An aspartate on a target helix, sharing the binding site with proline, aromatic and leucine side chains, was the most distinctive residue of the surface considered here. The target was a DUF2513 domain-containing protein from an unclassified Fibrobacter, and the binder was a nanobody. All structures and binding effects were model predictions, and experiments might show otherwise.

Target sequence: MKRDMDLIREIMQDIERTPAGEIWDGEKFAASRNRADVVYTVRLLEQHGFISECTDDTFNGIDFRGCRVDILPTGYDFLDASRNNTLWQKFKDKIKNETPAFTLKLAVELLFKMAGEGLLG

Starting nanobody: QVQLVESGGGLVQAGGSLRLSCTASGRTSSIGSVAWFRQAPGKERDRVSAIISIVDLTWYHDSVKGRFTISRDNAKNTVYLQMNSLKPEDTAVYYCAASEYYLAKPEERYQYWGQGTQVTVSS

Structure prediction before any mutation:
């Protein structure tokens, strides 16, 4: 879980840096990383509504080149909440010993609560 | 598509109370947060309160804190703004707005808007 949260943030930030009208270069992102972890994490983000599903490719986890990925509102909320590194480290510390039953949904709810007073006000 | 309908506005004496309602219809599962905005004549529209759908987190502008309470009834797809101890300065058109974002702050993050309801507080 702790390692997965950092990869989640890294993927979302890399997608966010993709210029408007361009396709996210997921192959370049994965080249320096464990590809299976990247593929799994992208699917997790799709399933939880952070990013859109790929419409131009069968996403079997081996080829990102034709897949246009859009960030959805929940994904932008996550990026906003996770941008401050001090808060991010406190969040990771709070979840570091959670069991496998601690879902991405629950982790995101905790993060939004920790960040929400500053982001809402 | 989400449609919002406000109700509950009207004329009230200073010190009085009103409760505004905002009922949502359509793709209500896409709503991440709801806010009340208000606009007095000649003024910019300001956010006065907000509530987000996935946690019990509410926010109030300092000018209404302690007097206004936002709440939600999920079974009715309705958000309420209870306004107590009303002042003439609270006179404005009140708008309900909804966002697909949970943490929407600036006005442009709200995609859906009601038509507004007039609140007038006489001295």
């Amino acid at each position: 879980m702790k390692r997965d949260m950092d990869l989640i943030r890294e993927i979302m930030q890399d997608i966010e840096r993709t210029p408007a009208g361009e396709i996210w270069d997921g192959e370049k992102f994965a080249a320096s990383r464990n590809r299976a972890d990247v593929v799994y994490t992208v699917r997790l983000l799709e399933q939880h509504g952070f990013i859109s599903e790929c419409t131009d490719d069968t996403f079997n986890g081996i080829d990102f080149r034709g897949c246009r990925v859009d960030i959805l509102p929940t994904g932008y909320d996550f990026l906003d909440a996770s941008r401050n590194n001090t808060l991010w480290q406190k969040f990771k510390d709070k979840i570091k010993n959670e069991t496998p039953a601690f879902t991405l949904k629950l982790a995101v709810e905790l993060l939004f609560k920790m960040a929400g007073e500053g982001l809402l006000g | 598509q989400v449609q919002l309908v406000e109700s509950g506005g009207g004329l009230v004496q200073a010190g009085g109370s009103l409760r505004l309602s905002c009922t949502a219809s359509g793709r209500t599962s896409s709503i991440g947060s709801v806010a009340w905005f208000r606009q007095a004549p000649g003024k910019e529209r300001d956010r006065v309160s907000a509530i987000i759908s996935i946690v019990d987190l509410t926010w109030y502008h300092d000018s209404v804190k302690g007097r206004f309470t936002i709440s939600r009834d999920n079974a009715k797809n309705t958000v309420y703004l209870q306004m107590n101890s009303l002042k003439p300065e609270d006179t404005a058109v009140y708008y309900c707005a909804a966002s697909e974002y949970y943490l929407a702050k600036p006005e442009e993050r709200y995609q859906y808007w009601g038509q507004g309801t007039q609140v007038t507080v006489s001295s």

Residues were numbered sequentially along each chain, without an antibody numbering scheme. In the starting complex, the backbone of the nanobody's CDR3 loop hydrogen-bonded to that aspartate, target Asp77, through Tyr102 and Leu103. CDR2 lay against the target's C-terminal stretch from Glu109 to Gly121, and framework Arg47 hydrogen-bonded to the backbone of target Leu120. Each round made substitutions in the working design, the best sequence so far, and was compared with it.

Round 1 made the CDR3 substitution Tyr101→Asn, and the modelled interaction got weaker. The tyrosine had rested against target Pro73, Tyr76 and Asp77, whereas the variant could not be placed reliably on the target. A short, polar amide probably could not replace the ring's broad packing surface. Tyr101 was retained.

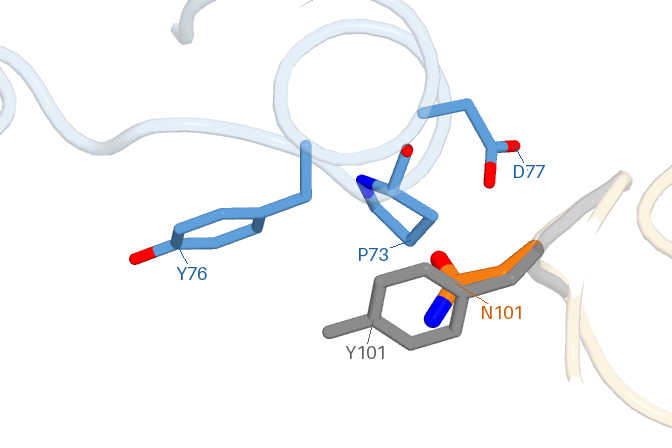
Tyr101→Asn laid onto the earlier pose, with the old side chain gray, the new one orange, and target Pro73, Tyr76 and Asp77 blue. Throughout, dashed lines are the polar contacts of just the one model drawn; the text follows the consensus of the predictions, so the two can differ.

Round 2 paired Ile54→Lys with Leu57→Trp in CDR2 and scored below the working design. Ile54 had contacted target Glu109 and Phe112, and Leu57 had covered target Gly116 and Leu120. No dependable binding geometry emerged for the variant, which was dropped. Either the new charge or the added bulk might have disturbed this aliphatic packing.

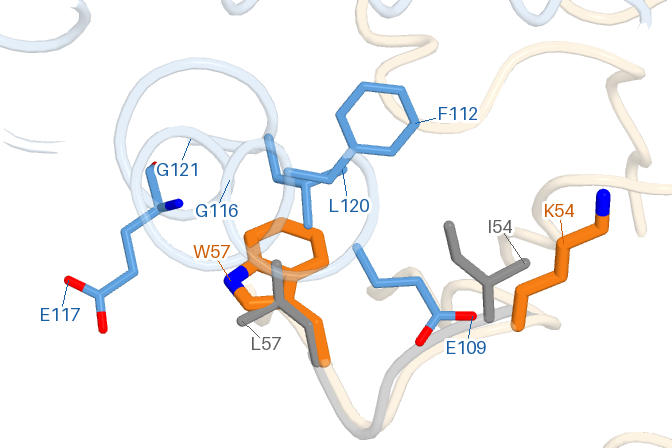
Ile54→Lys and Leu57→Trp laid onto the earlier pose, near target Glu109, Phe112, Gly116 and Leu120.

In round 3, Glu100→Leu and Leu103→Phe in CDR3 were together computed to be favorable. Leu100 touched target Pro73, as the glutamate had. Phe103 kept the backbone hydrogen bond to target Asp77 and the packing against Asp77, Phe112 and Leu119, and also reached Gly116 and Leu120. The larger ring plausibly filled this mostly nonpolar patch better, although a leucine beside the proline could also have helped. Both substitutions entered the working design.

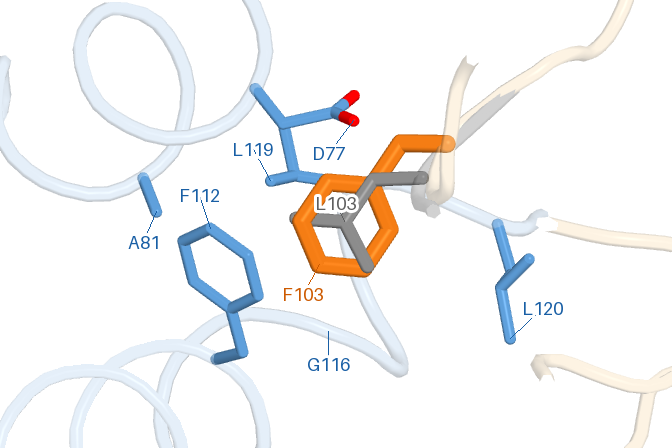
Leu103→Phe among target Asp77, Ala81, Phe112, Gly116, Leu119 and Leu120.

With Ile54→Glu and Val55→Met in round 4, the modelled interaction got weaker. Glu54 made no lasting contact where isoleucine had met target Glu109 and Phe112. Met55 kept valine's contact with Glu109 and added Phe112, while binder Leu57 shifted from target Gly116 to Lys113. A carboxylate near Glu109 may have been repelled, but its effect was not separated from the methionine's. Neither was kept.

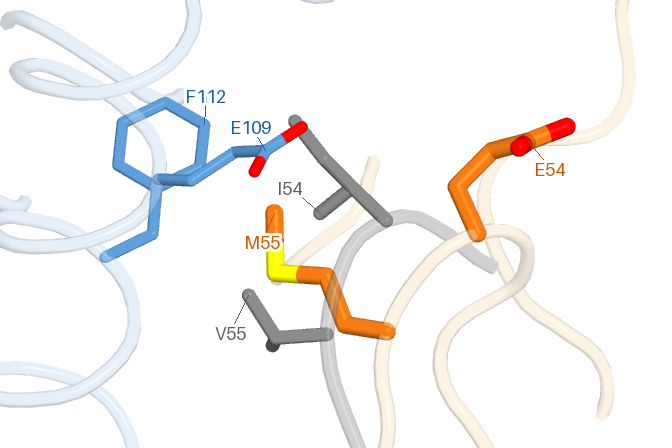
Ile54→Glu and Val55→Met beside target Glu109 and Phe112.

Round 5 combined Tyr101→Met and Phe103→Ile and scored far below the working design, which stayed unchanged. The variant lacked both the ring against target Pro73 and Tyr76 and the ring spanning target Phe112 to Leu120, and its placement was uncertain. Both replacements were hydrophobic, suggesting that shape mattered as well as nonpolar character for at least one position.

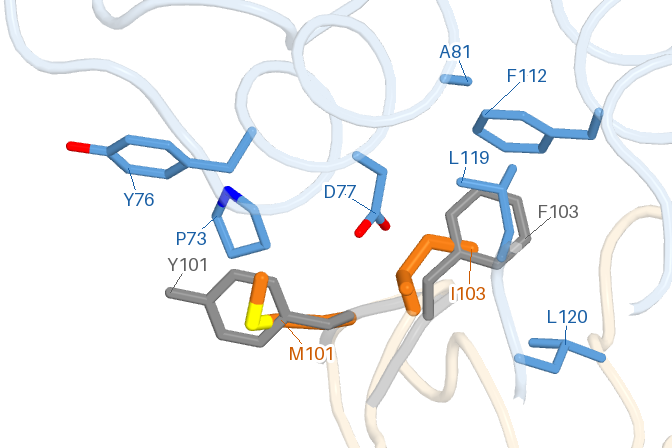
Tyr101→Met and Phe103→Ile with target Pro73, Tyr76, Asp77, Phe112 and Leu120.

Tyr102→His, in round 6, left the modelled interaction about the same. Histidine preserved the backbone hydrogen bond to target Asp77 and the packing against Asp77 and Phe112. It gained a further hydrogen bond to Asp77 but lost contact with target Thr74, and binder Tyr101 no longer touched Asp77. The polar gain may have offset the lost packing. The working design kept Tyr102.

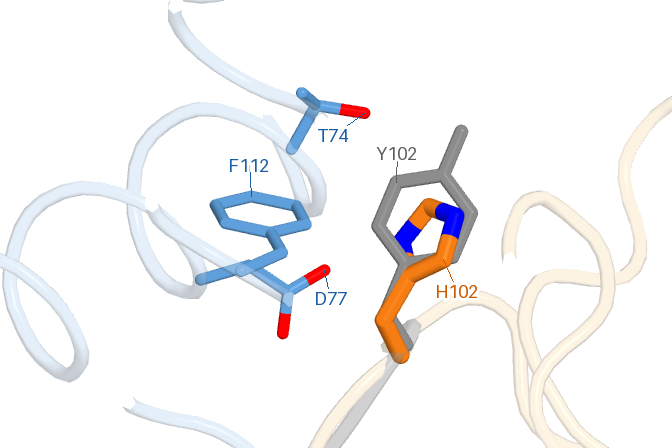
Tyr102→His beside target Thr74, Asp77 and Phe112.

Round 7 introduced Thr58→Ala, Leu100→Trp and Lys105→Tyr, a set computed to be strongly unfavorable. Thr58 in CDR2 had only grazed target Leu120, and Leu100 had met target Pro73. Binder Lys105, in CDR3, had lain against target Leu120 and Gly121, hydrogen-bonding to the latter's backbone. The variant had no well-defined bound position and was discarded. The new rings may have been hard to accommodate, though no single cause could be identified.

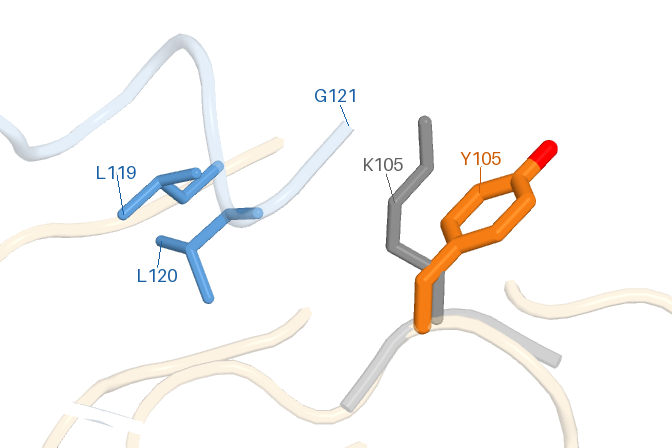
Lys105→Tyr near target Leu119, Leu120 and Gly121.

After Leu57→Ile, Leu100→Glu and Tyr102→Leu in round 8, the modelled interaction got much weaker. Leu57 had contacted target Gly116, Leu100 target Pro73, and Tyr102 target Thr74, Asp77 and Phe112. The new complex was too uncertain to interpret. Because the starting design had accommodated Glu100, the altered branching at 57 or the purely nonpolar side chain beside Asp77 seemed likelier causes, but neither was tested alone. None was carried forward.

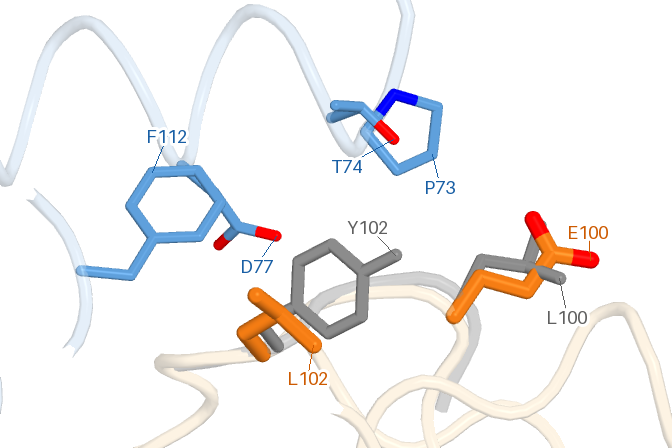
Leu100→Glu and Tyr102→Leu with target Pro73, Thr74, Asp77 and Phe112.

The round 9 variant, carrying Leu57→Glu, Phe103→Leu and Lys105→Phe, scored far below the working design. It put a charge where leucine had covered target Gly116, shrank the side chain that had reached target Gly116 and Leu120, and removed the lysine that had bonded to target Gly121. Any of these could have contributed, and no trustworthy arrangement of the chains was available to distinguish them. The variant was set aside.

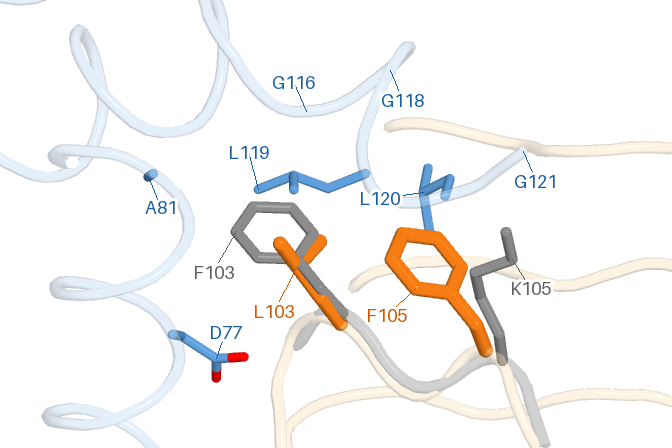
Phe103→Leu and Lys105→Phe laid onto the earlier pose, near target Asp77, Gly116, Leu119, Leu120 and Gly121.

In round 10, Leu57→Lys, Tyr101→Phe and Phe103→Leu were computed to be highly unfavorable and were not adopted. The original residues had covered target Pro73, Tyr76, Asp77 and much of the C-terminal helix, while the variant's contacts could not be established. As in round 9, a charge at 57 accompanied the loss of the ring at 103, so the result did not show whether the hydroxyl of Tyr101 mattered.

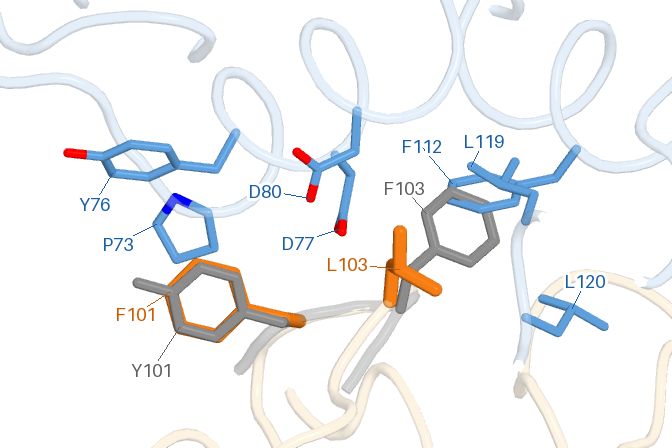
Tyr101→Phe and Phe103→Leu with target Pro73, Tyr76, Asp77, Asp80 and Phe112.

Round 11 brought together Ile52→Val, Val55→Pro and Lys105→Arg, and the modelled interaction got stronger. In CDR2, Val52 maintained the contact with target Leu120, Pro55 left target Glu109 and only brushed Lys113, and neighboring Ile54 gained packing against Lys113. Arg105 lay against target Leu119 and Leu120, giving up lysine's hydrogen bond to Gly121. The contacts did not clearly explain the gain, although proline may have steadied the loop. All three substitutions joined the working design.

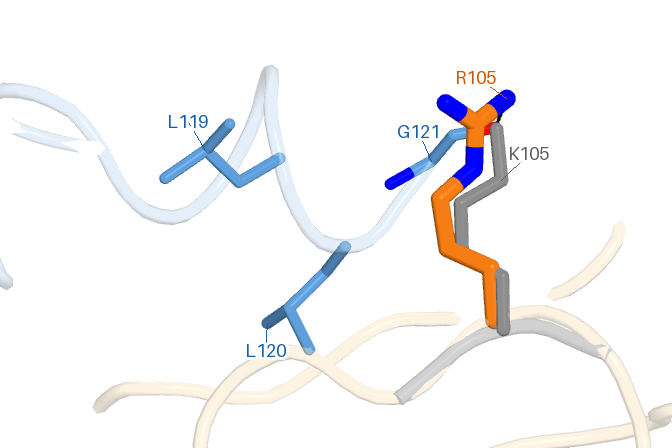
Lys105→Arg beside target Leu119, Leu120 and Gly121.

Ile54→Arg, in round 12, scored below the working design. Arginine exchanged isoleucine's packing against target Phe112 and Lys113 for a salt bridge to Glu109, but also came close to the target's own Lys105. Binder Pro55 took up contacts with Phe112 and Lys113, while binder Arg105 lost target Leu119. Like-charge repulsion and altered packing probably outweighed the salt bridge, and Ile54 stayed.

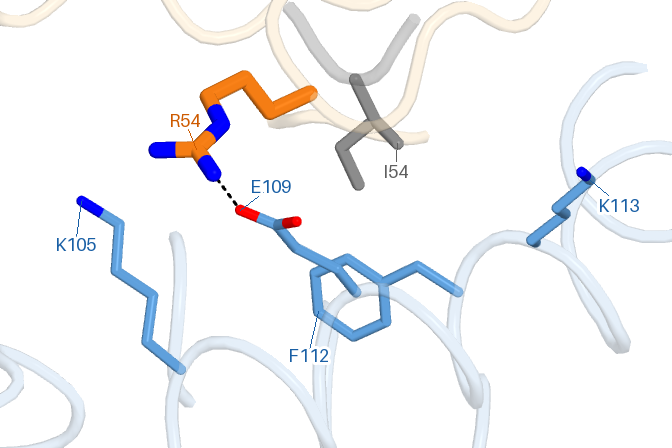
Ile54→Arg among target Lys105, Glu109, Phe112 and Lys113.

Round 13 tested Ile54→Phe, and the modelled interaction got much weaker. The ring contacted target Glu109 instead of Phe112 and Lys113. Again binder Pro55 took over those contacts, and binder Arg105 lost target Leu119. These shifts did not account for the size of the loss, but together with round 12 they suggested a poor fit for large side chains. Isoleucine was retained.

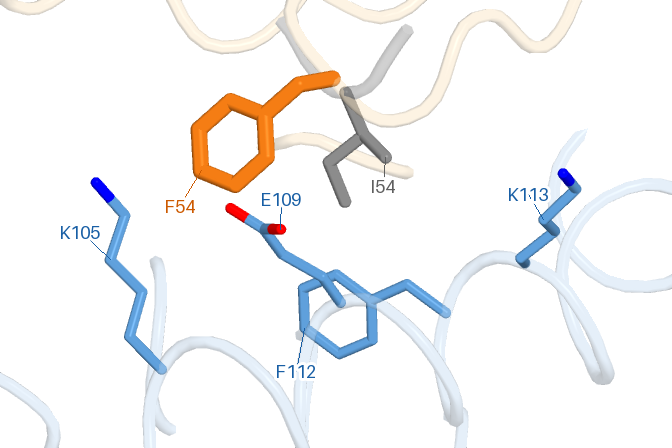
Ile54→Phe with target Lys105, Glu109, Phe112 and Lys113.

In round 14, Phe103→Asn was computed to be strongly unfavorable. Asparagine kept the backbone hydrogen bond to target Asp77 and the contact with Phe112, and added a hydrogen bond to Asp80, but lost packing against Asp77, Gly116, Leu119 and Leu120. Nearby, binder Tyr102 gained target Val108 and binder Tyr101 lost Asp77. This lone substitution suggested that the ring's nonpolar coverage was worth far more than an extra hydrogen bond. Phe103 remained.

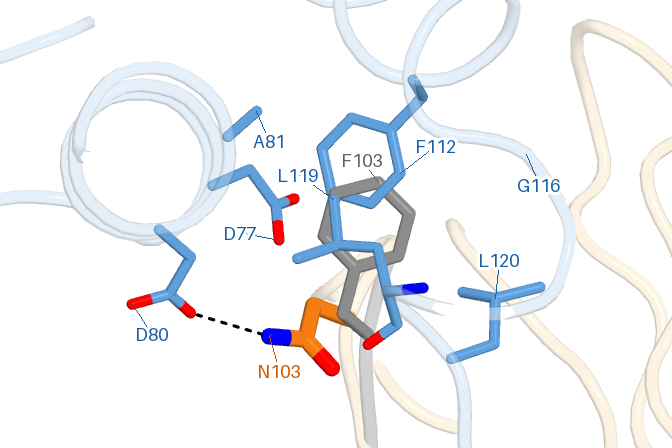
Phe103→Asn among target Asp77, Asp80, Phe112, Gly116, Leu119 and Leu120.

Round 15 combined Thr58→Ser, Tyr101→Lys and Arg109→Ser and scored far below the working design. Ser58, like threonine, scarcely reached target Leu120. Lys101 kept target Pro73 and Asp77 and formed a salt bridge with Asp80, but lost Tyr76, while binder Ser109 lacked arginine's slight contact with Asp80. Target Phe112 and Lys113 passed from binder Ile54 to Pro55, and binder Tyr102 gained target Thr74. The new ion pair apparently could not compensate for the combined losses, and the set was rejected.

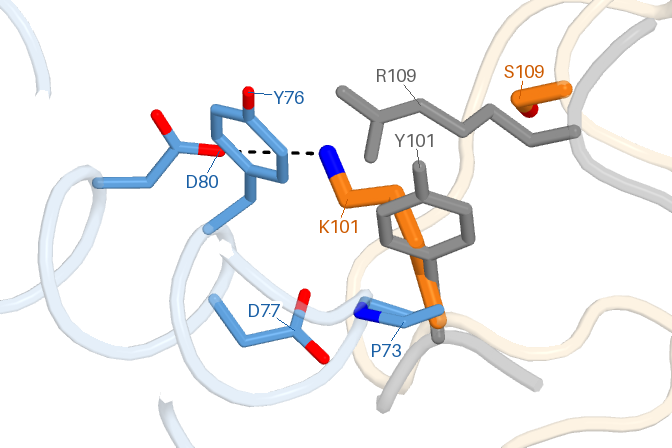
Tyr101→Lys and Arg109→Ser near target Pro73, Tyr76, Asp77 and Asp80.

With Pro55→Tyr, Tyr102→Thr and Phe103→Tyr in round 16, the modelled interaction got much weaker. Pro55 had only skimmed target Lys113, whereas Tyr102 and Phe103 had both engaged target Asp77 and Phe112. The variant could not be positioned with confidence and was dropped. A changed loop shape at 55, a short side chain at 102 or a hydroxyl facing nonpolar surface at 103 were all possible causes.

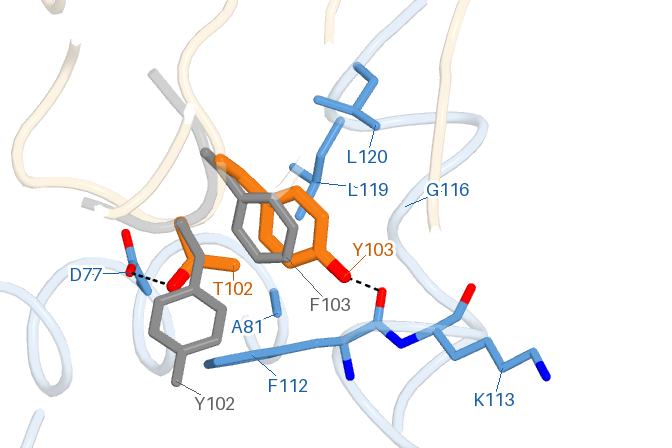
Tyr102→Thr and Phe103→Tyr with target Asp77, Phe112, Gly116, Leu119 and Leu120.

Tyr102→Arg, in round 17, scored above the working design. Arginine preserved the backbone hydrogen bond to target Asp77 and the packing against Asp77 and Phe112, adding a salt bridge to Asp77 and a hydrogen bond to Thr74. Elsewhere, binder Pro55 replaced Ile54 against target Phe112 and Lys113, Leu57 gained Lys113, and Tyr101 lost Asp77. Arginine probably suited the position because its long chain could pack while its charged tip paired with the aspartate. The substitution was kept.

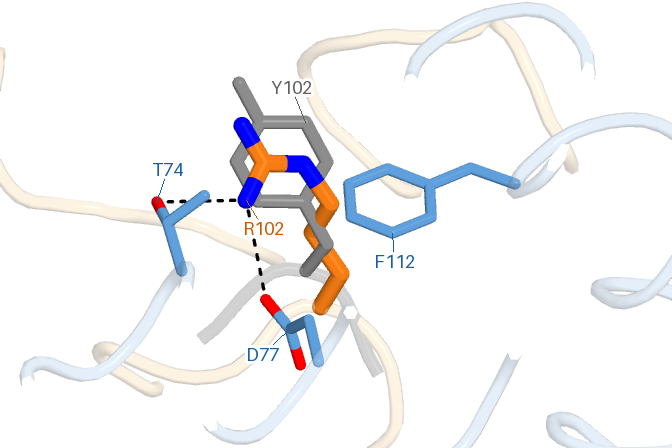
Tyr102→Arg beside target Thr74, Asp77 and Phe112.

The best design overall carried Ile52→Val, Val55→Pro, Glu100→Leu, Tyr102→Arg, Leu103→Phe and Lys105→Arg. It scored far above the starting nanobody, and its interface was predicted with confidence.

Final nanobody: QVQLVESGGGLVQAGGSLRLSCTASGRTSSIGSVAWFRQAPGKERDRVSAIVSIPDLTWYHDSVKGRFTISRDNAKNTVYLQMNSLKPEDTAVYYCAASLYRFARPEERYQYWGQGTQVTVSS

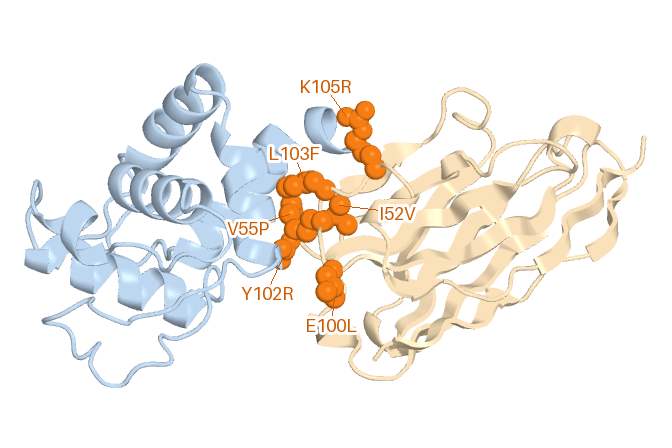
The whole final complex, with the target pale blue, the binder pale orange and the side chains that differ from the start as orange spheres.

Overall, the predictions favored a binder anchored by CDR3 positions 101 to 103, with backbone hydrogen bonds to target Asp77. They preferred tyrosine at 101 against target Pro73 and Tyr76, arginine at 102 to engage target Asp77 and Thr74, and phenylalanine at 103 across target Phe112, Gly116, Leu119 and Leu120. In CDR2 they favored a compact aliphatic side chain, isoleucine, at 54. Nonpolar Val52, Pro55, Leu57 and Leu100, together with Arg105, completed the binder's surface, although these positions were varied only in combinations. Binder Arg47 and Trp59 contacted target Leu120 in both the starting and final designs and were never varied.

The predictions disfavored a small polar residue at binder position 101 or 103 and a bulky or charged one at 54. Less certainly, they argued against replacing Leu57 or placing an aromatic ring at 105. New salt bridges and hydrogen bonds were favored where the side chain also preserved its packing, as arginine did at 102, and did not improve the designs in which that packing was given up.